# Side-chain swaps in a minibinder against a SpoOB helical domain

The target was a SpoOB alpha-helical domain-containing protein from Gracilibacillus.

Target sequence: MKEQDVVEMLRHYRHDWLNDMQLILGYAQMGKLDKIQSKITEVMERSNQERGLDRLNIPKTMVWLYQLNWRSGTFQLHFQSLIEEQPTIINDEELLAKVQKIFQILPSYQKEYEEYIGTLIFKKVNHTIHIHLTFDTNWINIDALKQKLESLSFIQNVTIQEKLRIEWQE

Starting binder sequence: GDDDDDDEEKIKKKIEKIAEMAEEMIKIFEERFEEIIDIIDKANDSEDDEEKKKLKEVAKEKMKDLGDDLIDFLEKAEKILNSNQ

Predicted complex (target, then binder):
Amino acid sequence: MKEQDVVEMLRHYRHDWLNDMQLILGYAQMGKLDKIQSKITEVMERSNQERGLDRLNIPKTMVWLYQLNWRSGTFQLHFQSLIEEQPTIINDEELLAKVQKIFQILPSYQKEYEEYIGTLIFKKVNHTIHIHLTFDTNWINIDALKQKLESLSFIQNVTIQEKLRIEWQE
Amino acid sequence: GDDDDDDEEKIKKKIEKIAEMAEEMIKIFEERFEEIIDIIDKANDSEDDEEKKKLKEVAKEKMKDLGDDLIDFLEKAEKILNSNQ
């Protein structure tokens, strides 16, 4: 991980954290107690999830995914780890390669002028780490998209009924 | 009634406390982020691998402390909102 990438990431954290604090202050000045509570809950959930992500020890993958959010213009990924304990070691470089293959496929199936909000979840089931990625927005050529994703050897399941869901294990 | 007036005063005090805490937290964050960015810039300019490593560790520790302070603020604010005072 390059030092310049770390500075860029810190500047994004500064922006996000200051915005959160400014919103809490603004809602307090407006007397909007329920909005203060909602924002506090949101920021606490995000902070707890970031701590859970740090325990995964996949910094190259996470930096790449954050950079995708900052630079792609169309993807807005949220990350969540449901793993509460220190997990079995994930191979960061292998995970990065898998994630990159998925995001080499997805842009060709996006609708024009749509924002693609996704959620990437890490979950421990027995002794394996299950990963799934879901998007709320509809895609074009969904049968072709499904077949293309299923052609990736590591993919275990792709579902496209209402939402695209991609599942695999580490 | 009288109970309604007490509830409004309790809500006002909660809001005032949270606003005071948020203003202080914003000041701390602004100062601490500038400090951390300066440390990383110093690490980037260094030609000594040992100094670079040490400066990066200092920046990581300061980020962790700042994150802990945010969590403390959020926990205290939530406690204030949920108090029956």

The site was almost entirely helical. It ran from target Glu3 past Trp17, Met21 and Leu25, turned near Gly31, and returned along Leu33, Ile40 and Met44 to Arg51. The 85-residue binder lay against it with two helices.

All structures and binding changes here were computed, not measured. Each mutant was compared with the working design, the best one up to that point.

## Glu23→Ile + Leu74→Phe + Asn82→Leu

Binder Glu23 rested on target Leu25, Leu74 lay against target Ile40, Val43 and Met44, and Asn82 grazed target Gln37. Swapping all three was predicted to be neutral. Ile23 kept its partner, Leu82 made no lasting contact, and Phe74 traded target Met44 for Trp17 and Met21. Binder Glu34 also lost its salt bridge to target Arg14, so gains and losses may have cancelled.

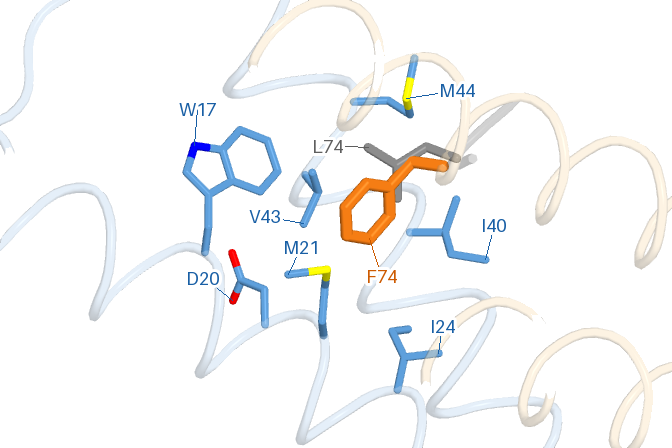
Leu74→Phe near target Trp17, Met21, Ile40 and Val43, with the old side chain gray, the new one orange and target residues blue. In every panel, a dashed line is a polar contact in that particular model; the text follows the consensus of the predictions, so the two can differ.

## Ile11→Met + Leu70→Phe + Ile71→Arg

Binder Leu70 contacted target Trp17 and Met21, while Ile11 just reached target Leu33 and Ile71 skimmed target Ser47 and Arg51. Computed binding held steady. Met11 settled on target Leu33, and Phe70 added target Val43. Arg71 hydrogen-bonded to target Ser47 but brought positive charge close to Arg51, possibly offsetting the extra packing.

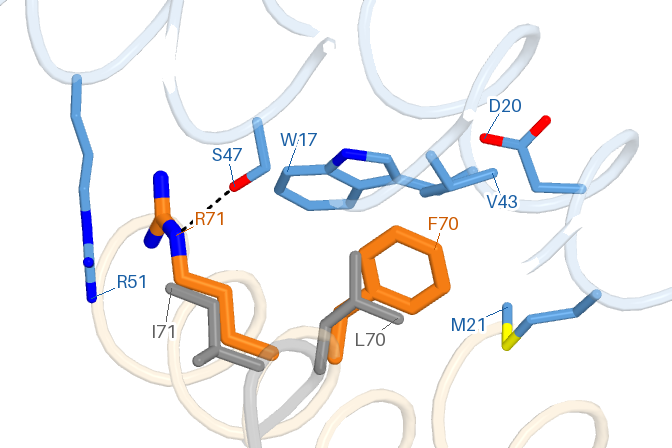
Leu70→Phe and Ile71→Arg near target Trp17, Met21, Val43, Ser47 and Arg51.

## Ala22→Met

Binder Ala22, in the first helix, sat against target Leu25. Methionine made little predicted difference. The mutant's placement on the target was uncertain, however, so this was weak evidence that a long side chain fitted there.

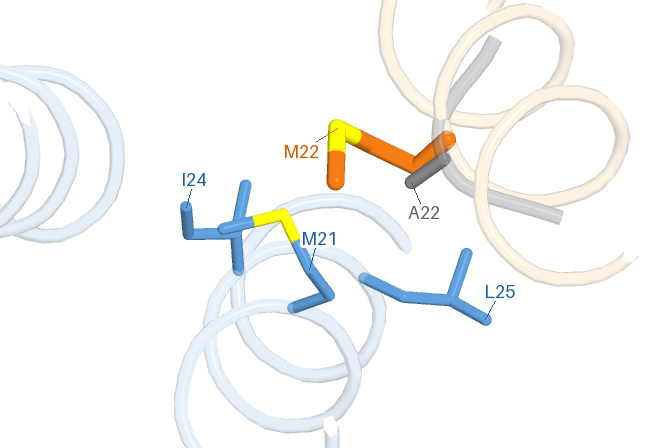
Ala22→Met beside target Met21, Ile24 and Leu25.

## Ala22→Tyr + Phe29→Trp + Glu34→Tyr

Binder Ala22 touched target Leu25, Phe29 leaned on target Trp17, and Glu34 paired with target Arg14. The predicted effect was negative, and no reliable bound arrangement emerged. Crowding by larger rings or removal of the salt bridge could have been responsible.

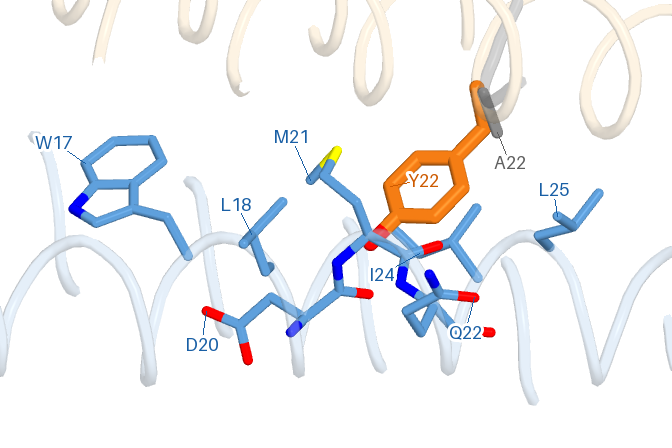
Ala22→Tyr, laid onto the earlier design's pose, near target Met21, Ile24 and Leu25.

## Ala22→Asn + Glu30→Tyr + Ile71→Leu

Binder Ala22 and Glu30 met target Leu25 and Leu18, respectively, and Ile71 lay at the edge of target Ser47 and Arg51. Computed binding went down. The modelled complex was too uncertain to show why, although a polar amide may have been a poor neighbour for target Leu25.

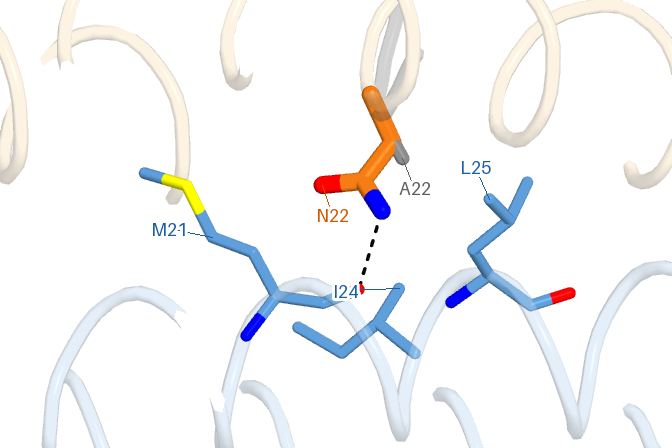
Ala22→Asn beside target Met21, Ile24 and Leu25.

## Ile11→Asn + Asn44→Val + Ile71→Asp

Binder Asn44 contacted target Glu3. Ile11 only brushed target Leu33, as Ile71 did target Ser47 and Arg51. Computed binding went up sharply, and this mutant became the working design.

Asn11 rested on target Leu33, and Val44 covered target Glu3 and Gln4. Asp71 formed a hydrogen bond with target Ser47 and a salt bridge with Arg51. A carboxylate complements both a hydroxyl and a positive charge, which made Asp71 a plausible contributor, but no swap was tested alone.

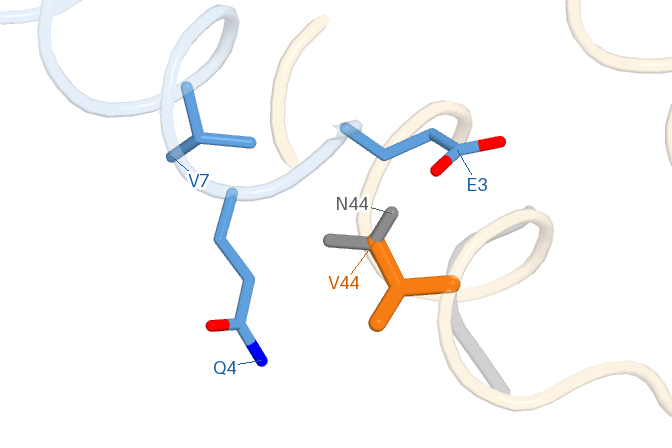
Asn44→Val near target Glu3, Gln4 and Val7.

## Ala19→Val + Glu30→Val + Leu74→His

Binder Ala19 grazed target Leu25 and Ala28, Glu30 paired with target Arg14 and touched Leu18, and Leu74 lay on target Val43 and Met44. The combination was predicted to be strongly deleterious. With no dependable structure, the cause stayed open: the swaps both removed a charge partner and put a polar ring at a hydrophobic patch.

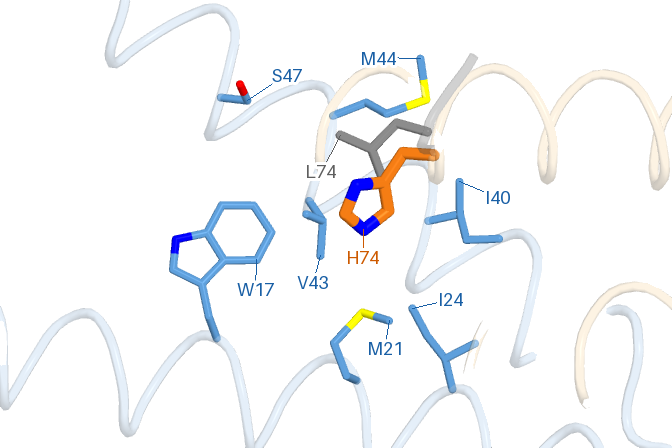
Leu74→His near target Ile40, Val43 and Met44.

## Leu81→Arg

Binder Leu81, late in the second helix, nestled among target Leu33, Ile36, Gln37 and Ile40. This single swap sent computed binding far down and left the binder's position unresolved. Arginine's charged tip needs water or polar partners, and this largely hydrophobic cluster probably offered too little of either.

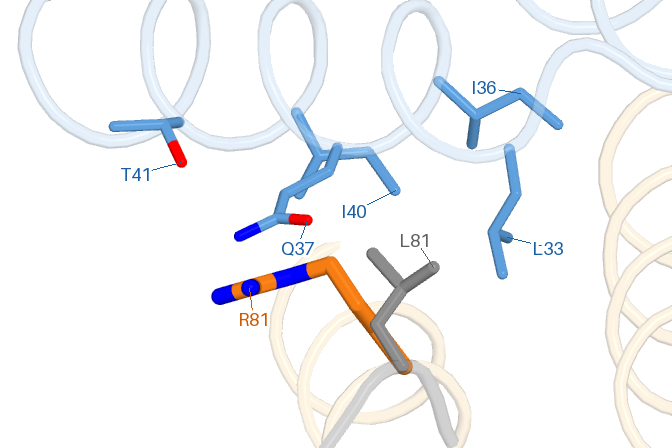
Leu81→Arg among target Leu33, Ile36, Gln37 and Ile40.

## Ile37→Gln + Asp71→Ser + Ala77→Leu

Binder Ile37 touched target Arg11, Asp71 engaged target Ser47 and Arg51, and Ala77 met target Ile40. These swaps were predicted to be deleterious. Binder Gln37 contacted target Leu10 instead, and Leu77 stayed on target Ile40. Ser71 preserved the hydrogen bond but lost the salt bridge, suggesting that the charge had mattered, though the other swaps could have shared the cost.

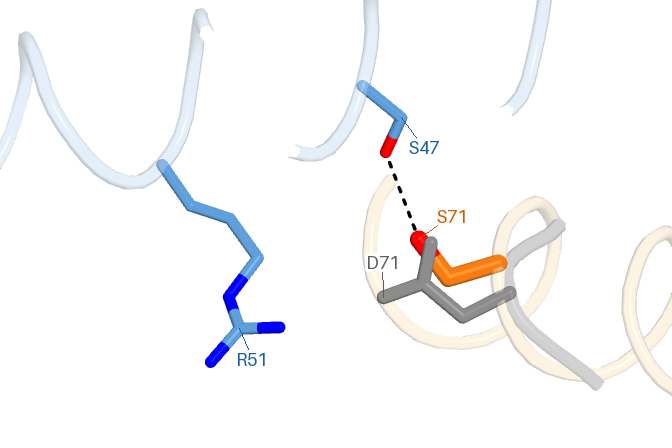
Asp71→Ser beside target Ser47 and Arg51.

## Lys56→Glu

Binder Lys56 lay against target Glu3 and formed a salt bridge with it. Reversing the charge had a negative predicted effect. Glu56 now placed one carboxylate near another, so repulsion had probably replaced attraction.

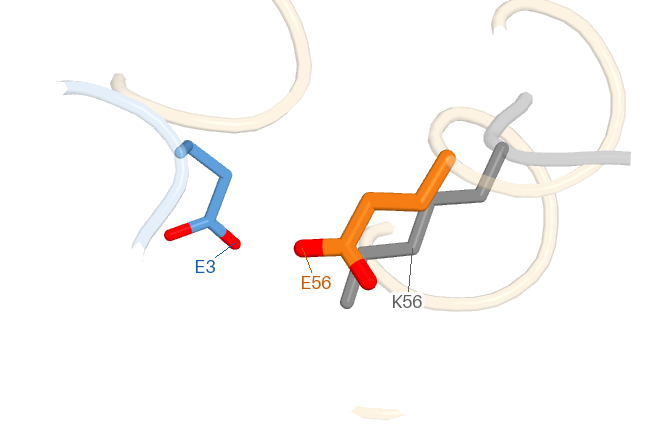
Lys56→Glu beside target Glu3.

## Leu74→Lys

Binder Leu74 covered target Val43 and Met44. With lysine there, computed binding went down steeply. Yet Lys74 kept both contacts and added a hydrogen bond to target Ser47, so the contacts alone did not explain the drop. Partly burying a charge likely cost more than that bond repaid. This fitted the earlier mutants, in which phenylalanine was tolerated and histidine accompanied a large predicted loss.

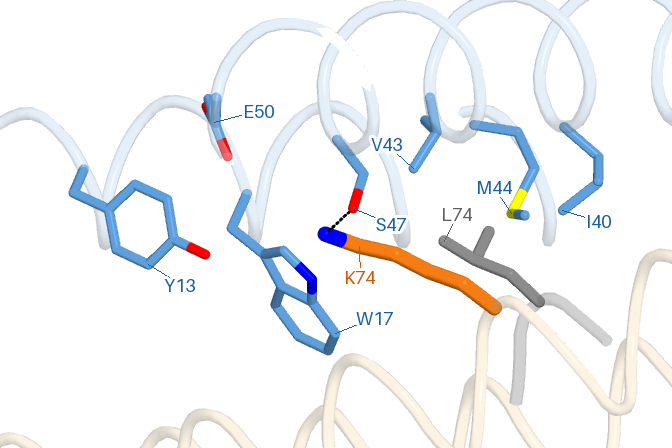
Leu74→Lys near target Val43, Met44 and Ser47.

## Glu78→Met

Binder Glu78 rested on target Met44. The swap was predicted to be beneficial, and it was carried into the working design. Met78 kept that contact and reached target Ile40, while the binder's first helix gained packing on target Met21 and Leu10. A flexible, nonpolar side chain probably suited this greasy surface better than a carboxylate.

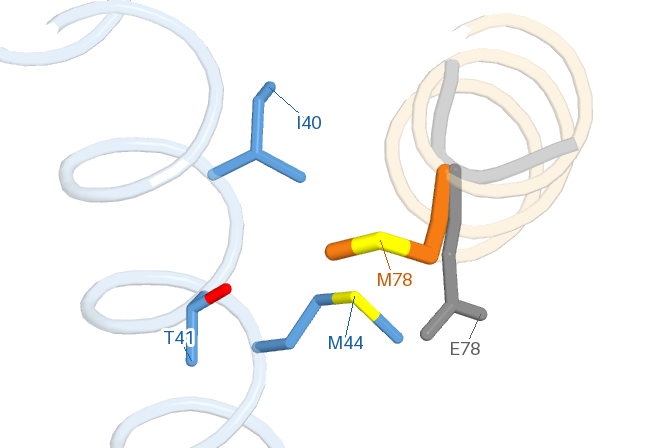
Glu78→Met near target Ile40, Thr41 and Met44.

## Phe29→Tyr + Asp41→Ser + Leu81→Thr

Binder Phe29 spanned target Trp17, Leu18 and Met21, Asp41 skimmed target Val7, and Leu81 filled the cluster of target Leu33, Ile36, Gln37 and Ile40. Computed binding went down. Tyr29 retained only target Trp17, Thr81 retained only target Gln37, and Ser41 remained marginal. Thinner hydrophobic packing along both helices was the likely reason.

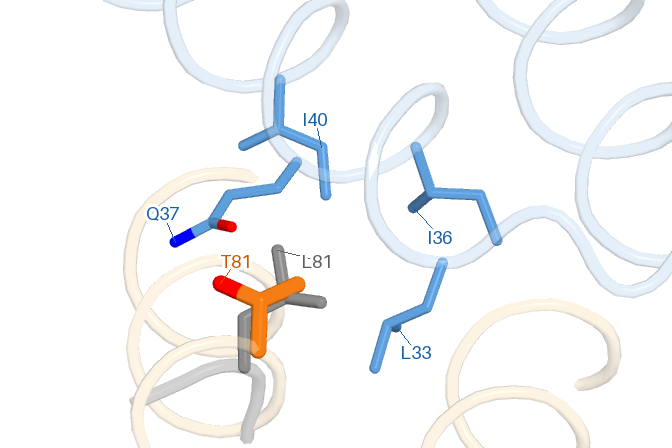
Leu81→Thr among target Leu33, Ile36, Gln37 and Ile40.

## Ile15→Asn + Ala77→Tyr + Leu81→Trp

Binder Ile15 sat at the target's turn, on Ala28, Gly31, Leu33 and Ile36. Ala77 touched target Ile40, and Leu81 occupied the neighbouring cluster. The predicted effect was strongly negative.

Asn15 held only target Ala28. Tyr77 added target Ile36, but Trp81 lost target Ile36 and Ile40, and binder Asp71 lost its hydrogen bond. The bulky rings may have displaced the second helix while asparagine left the turn poorly covered.

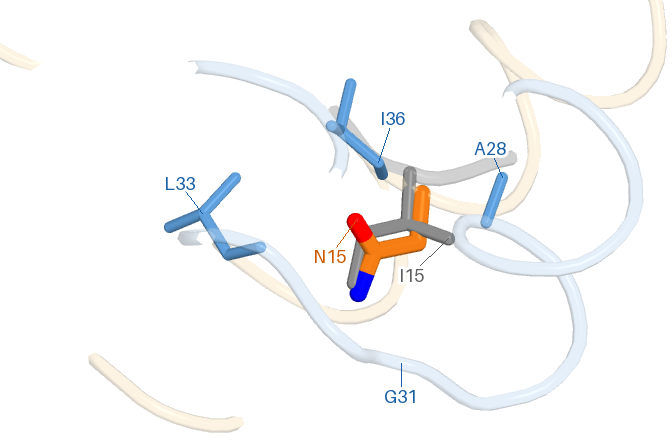
Ile15→Asn near target Ala28, Gly31, Leu33 and Ile36.

## Phe33→Trp + Leu66→Phe + Leu70→His

Binder Phe33, Leu66 and Leu70 all touched target Trp17, and Phe33 also met target Tyr13 and Arg14. Computed binding went down for this mutant. Phe66 and His70 stayed on target Trp17, His70 with a hydrogen bond, but Trp33 exchanged it for target Leu10. Several first-helix contacts disappeared, perhaps because the new rings disturbed the fit around the target's tryptophan.

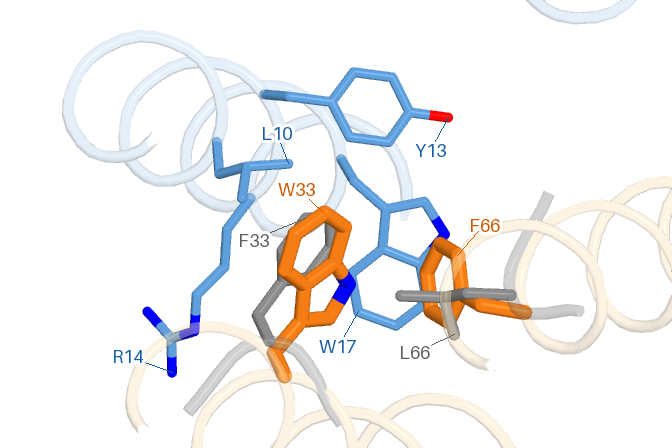
Phe33→Trp and Leu66→Phe near target Leu10, Tyr13, Arg14 and Trp17.

## Phe29→Leu + Asp41→Asn + Leu70→Arg

Binder Phe29 contacted target Trp17, Leu18 and Met21, Asp41 grazed target Val7, and Leu70 lay on target Trp17. The predicted effect was positive, and all three swaps joined the working design.

Leu29 kept target Trp17 and Leu18, and Asn41 stayed peripheral. Arg70 still lay along target Trp17, but also hydrogen-bonded to target Ser47 and formed a salt bridge with Glu50. Unlike the charges tried at binder positions 74 and 81, this one had an opposite charge to pair with. That may explain the gain, although the swap was not isolated.

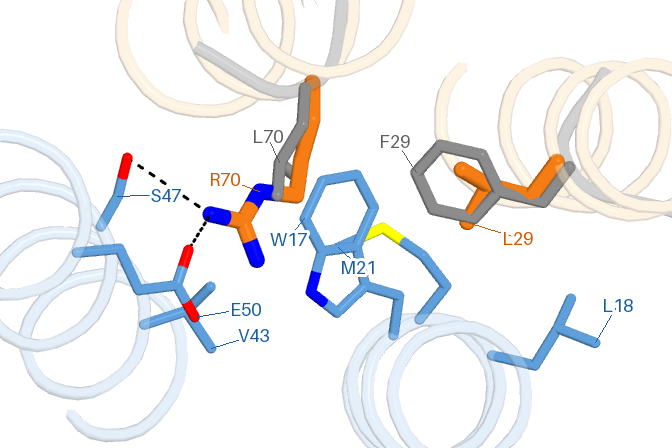
Leu70→Arg and Phe29→Leu near target Trp17, Leu18, Ser47 and Glu50.

## Ala22→Val + Glu30→Arg + Ile40→Ala

Binder Ala22 touched target Leu25, Glu30 touched target Leu18, and Ile40 covered target Glu3, Val6, Val7 and Leu10. Together the swaps were predicted to be neutral, so the working design stood. Val22 added target Met21 and Ile24, Arg30 stayed on target Leu18, and Ala40 hardly reached the target. Packing gained in one place may have balanced packing lost in another.

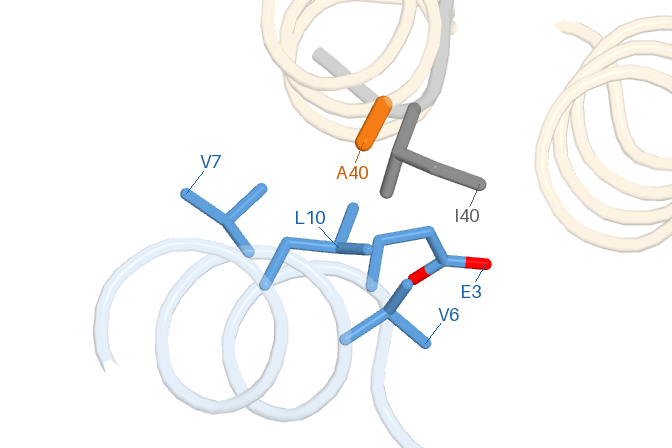
Ile40→Ala near target Glu3, Val6, Val7 and Leu10.

## The resulting design

The best design overall carried Ile11→Asn + Phe29→Leu + Asp41→Asn + Asn44→Val + Leu70→Arg + Ile71→Asp + Glu78→Met. Its computed binding was far above that of the start, and its interface was modelled with confidence.

Final binder sequence: GDDDDDDEEKNKKKIEKIAEMAEEMIKILEERFEEIIDIINKAVDSEDDEEKKKLKEVAKEKMKDLGDDRDDFLEKAMKILNSNQ

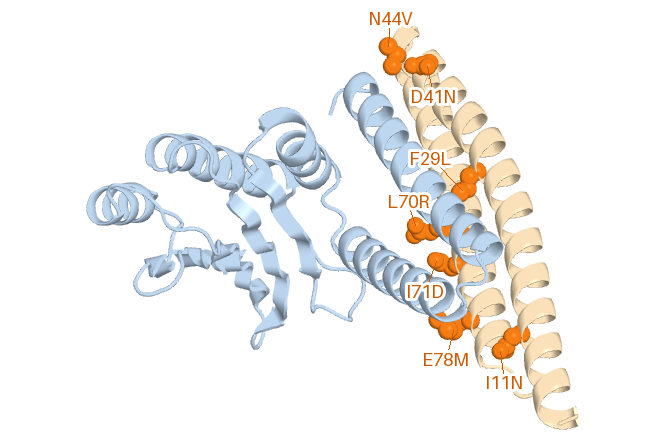
The whole final complex, with the target pale blue, the binder pale orange and side chains that differ from the start as orange spheres.

## What this target wants from a binder

The predictions favored a hydrophobic strip on the binder's second helix: Leu74 on target Val43 and Met44, Met78 on target Ile40 and Met44, and Leu81 on target Leu33 and Ile36. Single swaps argued against lysine at 74 and arginine at 81, and for methionine over glutamate at 78. Threonine and tryptophan at 81 appeared only in mutants predicted to bind less well.

On the first helix, the evidence came mostly from combined swaps. It favored keeping binder Ile15 at the target's turn, a small nonpolar residue at 22 beside target Leu25, and Leu29 and Phe33 around target Trp17. Tyrosine or tryptophan at these positions, wherever tried, accompanied predicted losses.

Around this core, the predictions favored matched charges: binder Lys56 with target Glu3, Arg70 with target Glu50, and Asp71 with target Arg51, the last two also hydrogen-bonding to target Ser47. Only the Lys56 pairing was tested alone. The predictions disfavored a like charge beside target Glu3, and unpaired charges in the hydrophobic strip even when they brought a new hydrogen bond.